A glutamate sits on a strand of this target, its acidic side chain sharing a surface with leucine, valine and threonine. The target is a surface-adhesin protein E-like domain-containing protein from Nitrospira, possibly a single domain of it, and the binder is a 115-residue nanobody. Every structure and outcome here is computed, and none has been tested in the lab.

Target sequence: MQPLLMLMVLSYGMMAACTGGETPSGSPPSVAAEWTKIGETETYVYYADHGSIRKTDETVTMTDLFDYRTNQTEGGIPALSKITLREYDCQNRKSQPVKTTWFPDHMGSGAAGRTTGATGQLTTSASGTATAALMTIACGR

Starting nanobody: QVQLVESGGGLVQAGGSLRLSCAASGFTVKSYVMYWYRQAPGKEREWVAAIFTDRGRAEYADSVKGRFTISRDNAKNTVYLQMNSLKPEDTAVYYCYVLLGQQYWGQGTQVTVSA

In silico complex, binder last:
Amino acid sequence: MQPLLMLMVLSYGMMAACTGGETPSGSPPSVAAEWTKIGETETYVYYADHGSIRKTDETVTMTDLFDYRTNQTEGGIPALSKITLREYDCQNRKSQPVKTTWFPDHMGSGAAGRTTGATGQLTTSASGTATAALMTIACGR
Amino acid sequence: QVQLVESGGGLVQAGGSLRLSCAASGFTVKSYVMYWYRQAPGKEREWVAAIFTDRGRAEYADSVKGRFTISRDNAKNTVYLQMNSLKPEDTAVYYCYVLLGQQYWGQGTQVTVSA
């Protein structure tokens, strides 16, 4: 029954369906960031998570990490790092944070502290700033 | 023309629920990061939630996480904010927002949560 080989192709298609064993439609994203050092200043070291890059029709989002050498005071609470999910308008070279989470320890460690969100105000990144370098990574230029 | 129109606000008791809608025209909500903001009287506008293009991934402000859910209906070109376990501090005008070459804001919808 050669049409029943189509059902064996369904078993074979189970192998093909199993080829989607990675991230099937609607599955959650990876839980771990892989931080790539982009640069540093006397105040902080900054990193990008390349695996977090997502494109829309006109913008890109990417997660970054700032790791501070000394405690920063955010809302009166000490923090040594922050993780920001940022939306980049690559054409107009402006950006805004979507969500920033402040952490008491280095490299996004410790119990998550304060979270701040987008202010609705766009940032223009001056040449030579961390945000300009991060925009180059996110936008690919 | 890009336009965002919020609806579904109203007066509700603490512990109650509301669902806000943001009807979009002039662009496809599926293709952009869509945001909810709110502004209480005498306070700065603050971010509430965002929904991303990748499979509807969402992010929330800490003050609403676990109580609010952002979603979208691509067929209706509409973004929703389901607000549960409402508290008096959730009282605000709620705005829909998109970054699309420039910033676009809706007119806002008032939510009032009574004690």
């Amino acid at each position: 029954m050669q049409p029943l080989l189509m059902l064996m192709v369904l078993s074979y298609g189970m192998m093909a369906a199993c080829t989607g064993g990675e991230t099937p439609s609607g599955s959650p994203p990876s839980v771990a960031a892989e931080w790539t050092k982009i640069g540093e200043t006397e105040t902080y070291v900054y990193y990008a998570d390349h695996g977090s890059i997502r494109k829309t029709d006109e913008t890109v989002t990417m997660t970054d990490l700032f790791d501070y050498r000394t405690n920063q005071t955010e809302g009166g609470i000490p923090a040594l790092s922050k993780i920001t999910l940022r939306e980049y308008d690559c054409q107009n070279r402006k950006s805004q944070p979507v969500k920033t989470t402040w952490f008491p320890d280095h490299m996004g460690s410790g119990a998550a502290g304060r979270t701040t969100g987008a202010t609705g105000q766009l940032t223009t990144s001056a040449s030579g700033t961390a945000t300009a370098a991060l925009m180059t990574i996110a936008c690919g230029r | 023309q890009v336009q965002l129109v919020e609806s579904g606000g109203g007066l509700v008791q603490a512990g109650g629920s509301l669902r806000l809608s943001c009807a979009a025209s002039g662009f496809t909500v599926k293709s952009y990061v869509m945001y909810w903001y709110r502004q209480a009287p005498g306070k700065e506008r603050e971010w509430v939630a965002a929904i991303f293009t990748d499979r509807g991934r969402a992010e929330y402000a800490d003050s609403v996480k676990g109580r609010f859910t952002i979603s979208r209906d691509n067929a209706k070109n509409t973004v929703y904010l389901q607000m549960n376990s409402l508290k008096p501090e959730d009282t605000a005008v709620y705005y829909c927002y998109v970054l699309l070459g420039q910033q676009y804001w809706g007119q806002g919808t008032q939510v009032t949560v009574s004690a």

That glutamate is the target's Glu87. Numbering is sequential along each chain and follows no antibody scheme. Each variant is compared with the parent sequence, the best design up to that point, and all mutations are in the nanobody.

## Variant 1: Tyr35Phe

What happens when Tyr35 in CDR1 loses its hydroxyl?

Prediction: Tyr35Phe greatly diminishes binding. The tyrosine hydrogen-bonds to the target's Glu87 and Gln96 and rests against Val98. With phenylalanine no reliable pose emerges, suggesting that the hydroxyl helps anchor the complex.

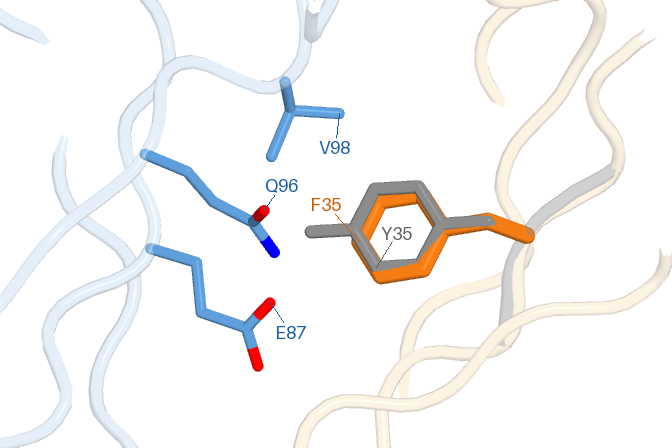
Tyr35Phe overlaid on the parent pose near target Glu87, Gln96 and Val98, with the old side chain gray, the new one orange and target residues blue. Here and below, any dashes link polar atoms that lie close in one sampled model; a bond that most other predictions lack is treated as absent in the text.

## Variant 2: Ala50Gly

How does removing the methyl group of Ala50 in CDR2 play out?

Prediction: Ala50Gly is strongly unfavorable. Alanine only grazes the target's Val98, yet the glycine variant has no dependable pose. So faint a contact hardly explains this; added backbone flexibility may contribute.

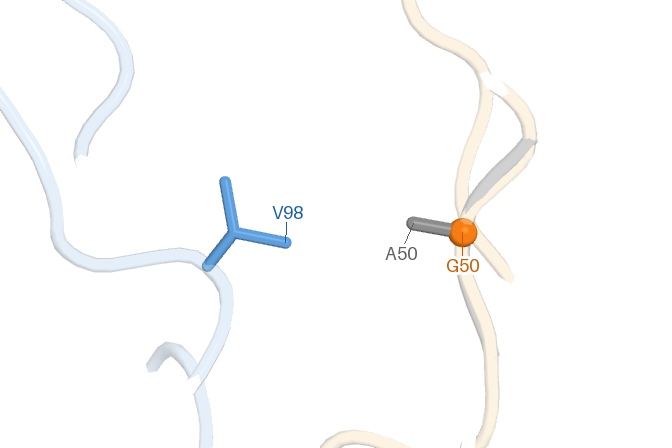
Ala50Gly overlaid on the parent pose beside target Val98.

## Variant 3: Tyr35Trp

What does a larger ring do at position 35?

Prediction: Affinity is much lower with Tyr35Trp, and no convincing complex forms. Tryptophan can donate a hydrogen bond, but probably cannot place it where tyrosine meets the target's Glu87 and Gln96.

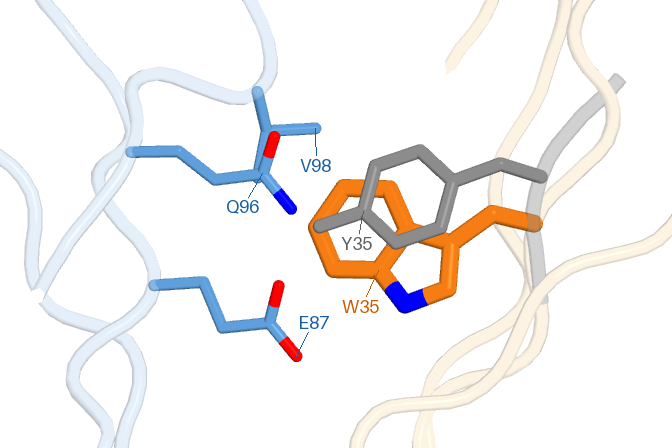
Tyr35Trp with target Glu87, Gln96 and Val98.

## Variant 4: Leu99Tyr

How does tyrosine compare with leucine at position 99 in CDR3?

Prediction: Leu99Tyr greatly boosts binding. Leucine lies against the target's Thr59, Glu87 and Leu122. Tyrosine keeps Thr59 and Leu122 and trades Glu87 for a hydrogen bond to Asp89, apparently suiting a patch that is both greasy and acidic.

Nearby, the nanobody's Tyr37 and Tyr97 gain hydrogen bonds to the backbone of target Gly120, while Tyr97 lets go of Gln96. Leu99Tyr joins the parent sequence.

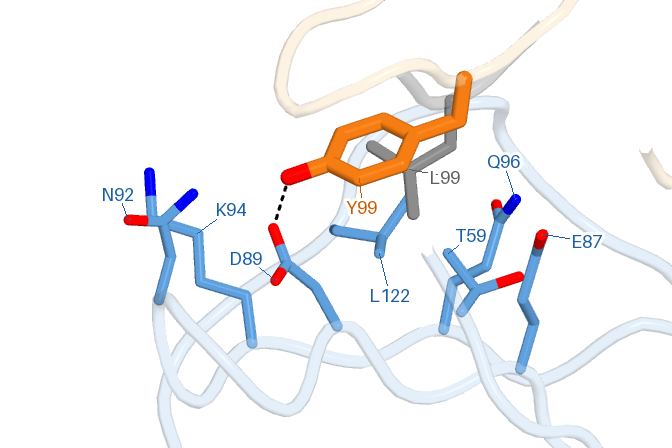
Leu99Tyr among target residues including Thr59, Glu87, Asp89 and Leu122.

## Variant 5: Val33His

What follows from placing histidine at Val33 in CDR1?

Prediction: Val33His is unfavorable. Valine touches the target's Glu87, and histidine adds Thr56 and Thr61. However, the nanobody's Ser31 loses its backbone hydrogen bond to target Asp57, so the bulkier ring may be nudging CDR1 out of place.

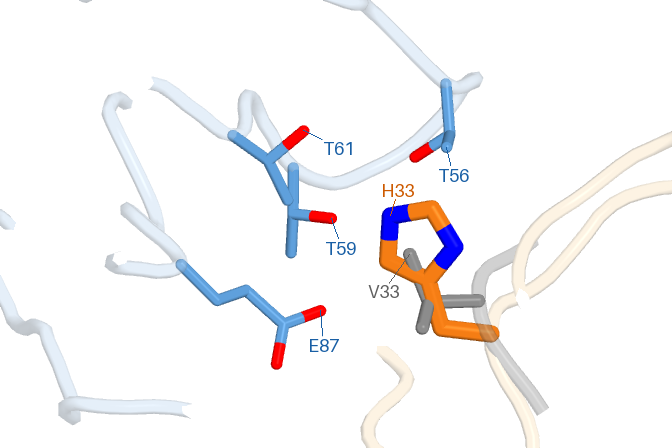
Val33His with target Thr56, Thr59, Thr61 and Glu87.

## Variant 6: Tyr99Val

How does a short, branched side chain fare at position 99?

Prediction: Tyr99Val sharply diminishes binding, leaving the pose uncertain. Valine cannot hydrogen-bond to the target's Asp89 and is probably too short to span Thr59 and Leu122.

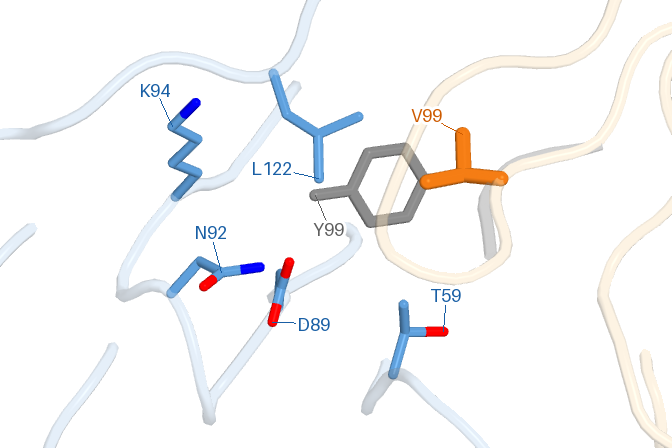
Tyr99Val overlaid on the parent pose near target Thr59, Asp89 and Leu122.

## Variant 7: Tyr32Arg

What does a positive charge do at Tyr32 in CDR1?

Prediction: Affinity is higher with Tyr32Arg. Tyrosine leans on Asp57 and Glu58 in a target loop, whereas arginine forms salt bridges with both. That charge match likely outweighs the packing lost between the nanobody's Thr53 and target Thr56, and between Ser31 and target Asp57. The nanobody's Leu100 also picks up Glu58, and Tyr32Arg is carried forward.

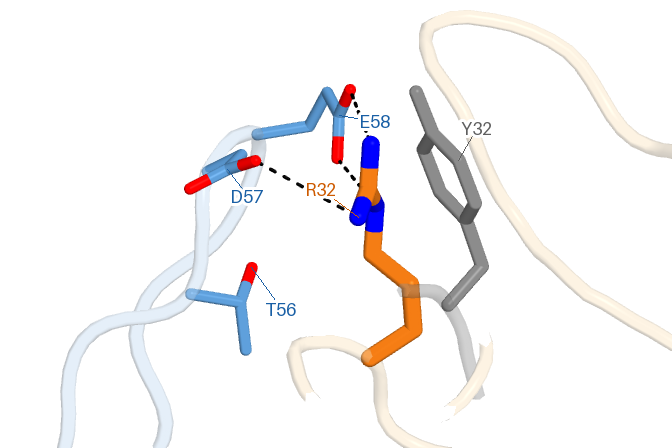
Tyr32Arg beside target Thr56, Asp57 and Glu58.

## Variant 8: Arg55Lys/Tyr97Trp

What comes of pairing lysine at 55 in CDR2 with tryptophan at 97 in CDR3?

Prediction: Arg55Lys/Tyr97Trp leaves affinity about the same. Neither residue at 55 holds a lasting target contact. Trp97 keeps tyrosine's hydrogen bond to the backbone of target Gly120 and spreads onto Gln96 and Leu122, with no net gain for the pair. Neither mutation is kept.

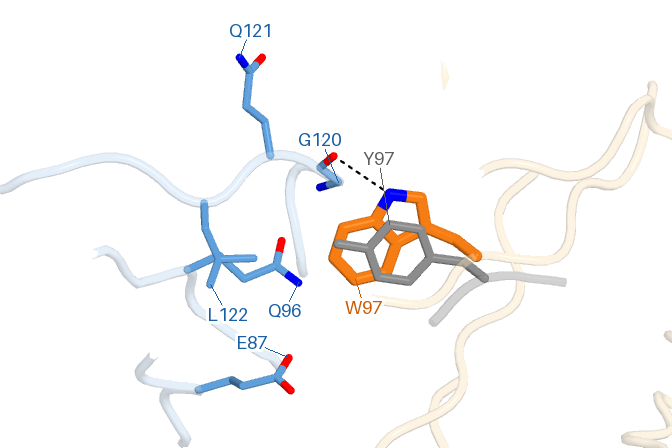
Tyr97Trp with target residues including Gln96, Gly120 and Leu122.

## Variant 9: Ala50Val

How does the interface respond to valine at position 50?

Prediction: Ala50Val is neutral. Valine makes fuller contact with the target's Val98, and the nanobody's Thr53 regains target Thr56, but its Val33 slips off Glu87. These shifts may cancel out, and the parent sequence keeps alanine.

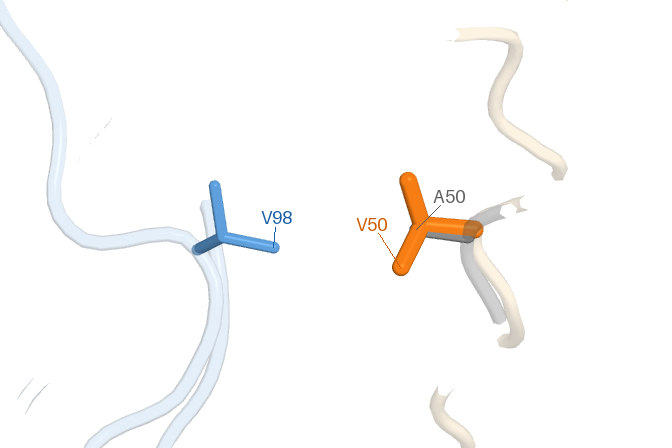
Ala50Val beside target Val98.

## Variant 10: Glu59Lys

What happens when the charge of Glu59 in CDR2 is reversed?

Prediction: Glu59Lys is highly unfavorable. Glutamate forms a salt bridge with the target's Lys99, while lysine abandons that partner and touches Leu85. The lost attraction is the likely cost, especially with the nanobody's Lys65 already close to Lys99.

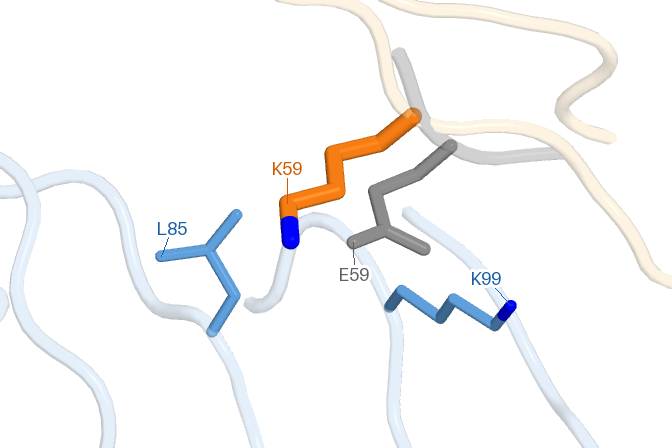
Glu59Lys with target Leu85 and Lys99.

## Variant 11: Tyr99His

How does a smaller polar ring behave at position 99?

Prediction: Affinity is far lower with Tyr99His. Histidine still hydrogen-bonds to the target's Asp89 and touches Leu122, but it loses Thr59 and the nanobody shifts its pose. The hydrogen bond alone seems insufficient without tyrosine's length and surface.

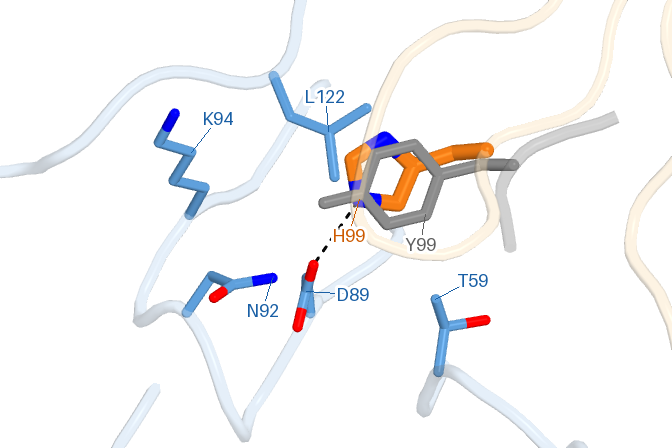
Tyr99His near target Thr59, Asp89 and Leu122.

## Variant 12: Tyr35Leu

What does an aliphatic side chain do at position 35?

Prediction: Tyr35Leu severely diminishes binding. In the current parent, tyrosine hydrogen-bonds to the target's Glu87 and nestles against Val98 and Ala118. Leucine has neither ring nor hydroxyl, which may be why no trustworthy pose results.

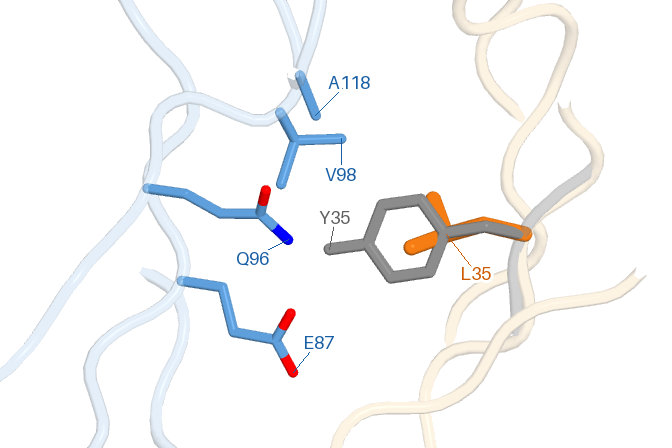
Tyr35Leu overlaid on the parent pose near target Glu87, Gln96, Val98 and Ala118.

## Variant 13: Ala50Phe

What is the effect of an aromatic ring at position 50?

Prediction: Ala50Phe is strongly unfavorable, with no well-defined complex. The space beside the target's Val98 accepts alanine or valine, so phenylalanine probably overfills it.

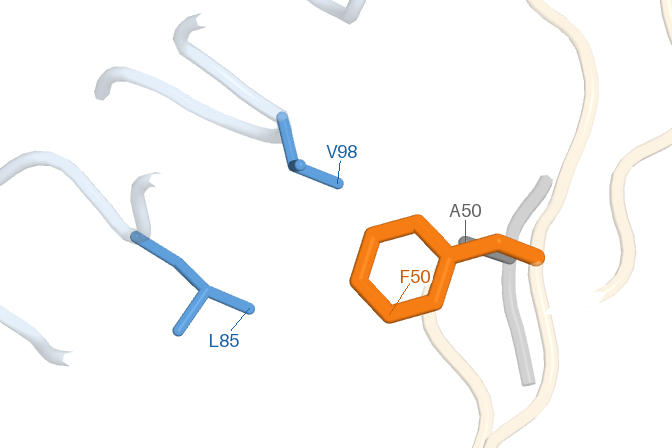
Ala50Phe with target Leu85 and Val98.

## Variant 14: Tyr35Glu

How does an acid fare at position 35?

Prediction: Affinity is much lower with Tyr35Glu. Where tyrosine offers the target's Glu87 a hydrogen bond, glutamate brings a second negative charge. Repulsion presumably compounds the lost contacts with Val98 and Ala118.

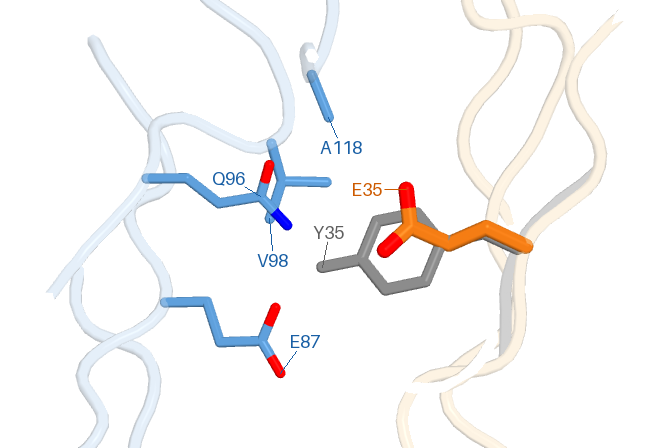
Tyr35Glu with target Glu87, Gln96, Val98 and Ala118.

## Variant 15: Ala58Gly/Tyr99Leu

What happens with glycine at 58 in CDR2 and leucine back at 99?

Prediction: Ala58Gly/Tyr99Leu greatly diminishes binding, and the pose becomes unreliable. Ala58 has no persistent target contact, while leucine forfeits the hydrogen bond to target Asp89. That agrees with variant 4, but the starting design holds a pose with Leu99, so the glycine may share responsibility.

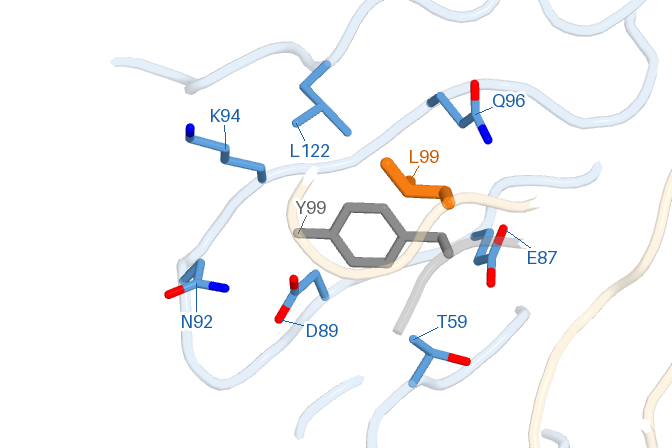
Tyr99Leu among target residues including Thr59, Glu87, Asp89 and Leu122.

## Variant 16: Gln103His

What does histidine do in place of Gln103 in CDR3?

Prediction: Gln103His is unfavorable. Glutamine just brushes the target's Gly120, whereas histidine hydrogen-bonds to its backbone and touches Gln121 and Leu122. The nanobody's Leu100 loses target Glu58, but the contacts do not clearly account for the decline.

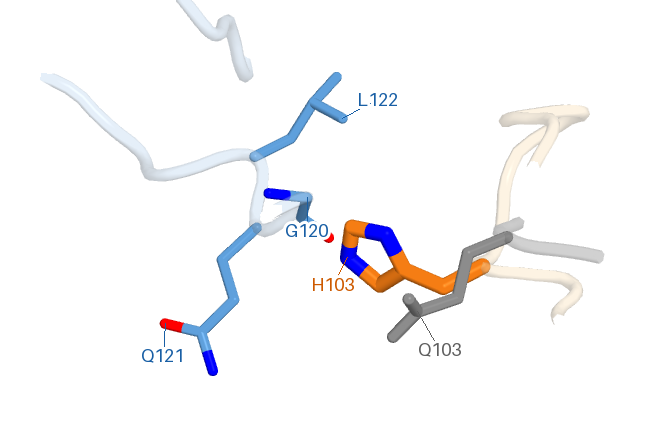
Gln103His beside target Gly120, Gln121 and Leu122.

## Variant 17: Thr53Val/Gln103Glu

How does valine at 53 in CDR2 combine with glutamate at 103?

Prediction: Thr53Val/Gln103Glu boosts binding. Threonine only skims the target's Arg54, Lys55 and Thr56, while the similarly shaped, nonpolar valine settles against Thr56. Glu103 lies along target Gln121 and accepts a hydrogen bond from the Leu122 backbone.

The nanobody's Leu100 again loses Glu58, so that loss need not be costly. Both mutations are kept, though neither can be credited alone.

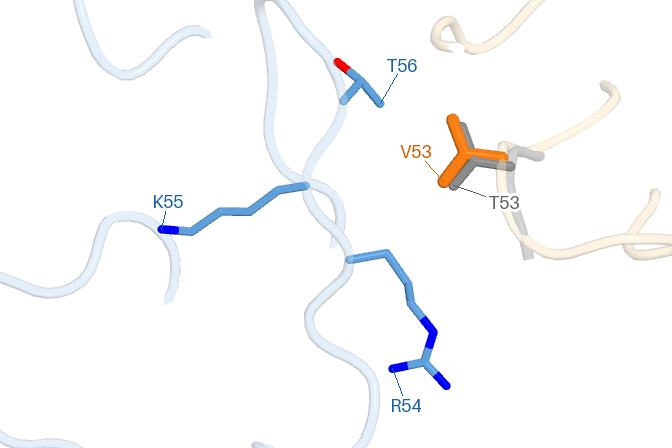
Thr53Val beside target Arg54, Lys55 and Thr56.

## The resulting design

The best design overall carries Tyr32Arg/Thr53Val/Leu99Tyr/Gln103Glu. Its predicted affinity is far higher than that of the starting nanobody, and its interface is modelled with confidence.

Final nanobody: QVQLVESGGGLVQAGGSLRLSCAASGFTVKSRVMYWYRQAPGKEREWVAAIFVDRGRAEYADSVKGRFTISRDNAKNTVYLQMNSLKPEDTAVYYCYVYLGQEYWGQGTQVTVSA

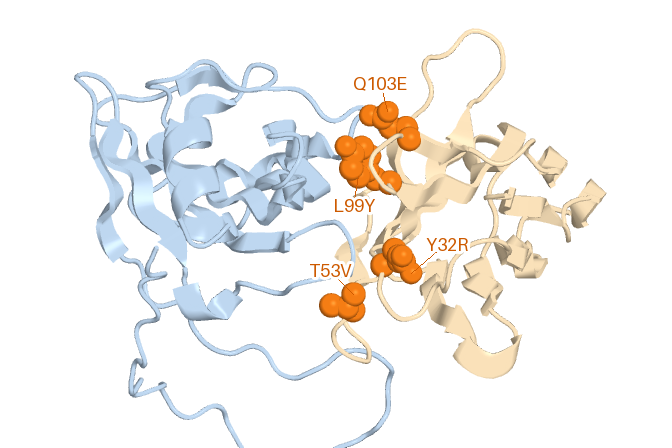
The whole final complex, with the target pale blue, the nanobody pale orange and side chains that differ from the start as orange spheres.

## What this target wants

The predictions favor tyrosines at nanobody positions 35 and 99, each combining a hydrogen bond to an acid with nonpolar contact. Tyr35 serves the target's Glu87, Gln96 and Val98, and Tyr99 serves Asp89, Thr59 and Leu122. Every alternative tried at either position is computed to be much less favorable.

They also favor matched charges: arginine at 32 for the target's Asp57 and Glu58, and glutamate at 59 for its Lys99. The nanobody's Asp54 pairs with target Arg54, and its Tyr37, Trp47, Phe52 and Trp105 add aromatic contact, though none of these is varied here.

Compact side chains are preferred at 33 (valine) and 50 (alanine or valine). Val53 and Glu103 are favored as a pair, and position 97 appears to accept tyrosine or tryptophan against the backbone of target Gly120.

The predictions argue against an acid at 35, lysine at 59, glycine or phenylalanine at 50, and histidine at 33 or 103. Those histidines touch more of the target yet lower predicted affinity, so extra contact alone is a poor guide on this surface.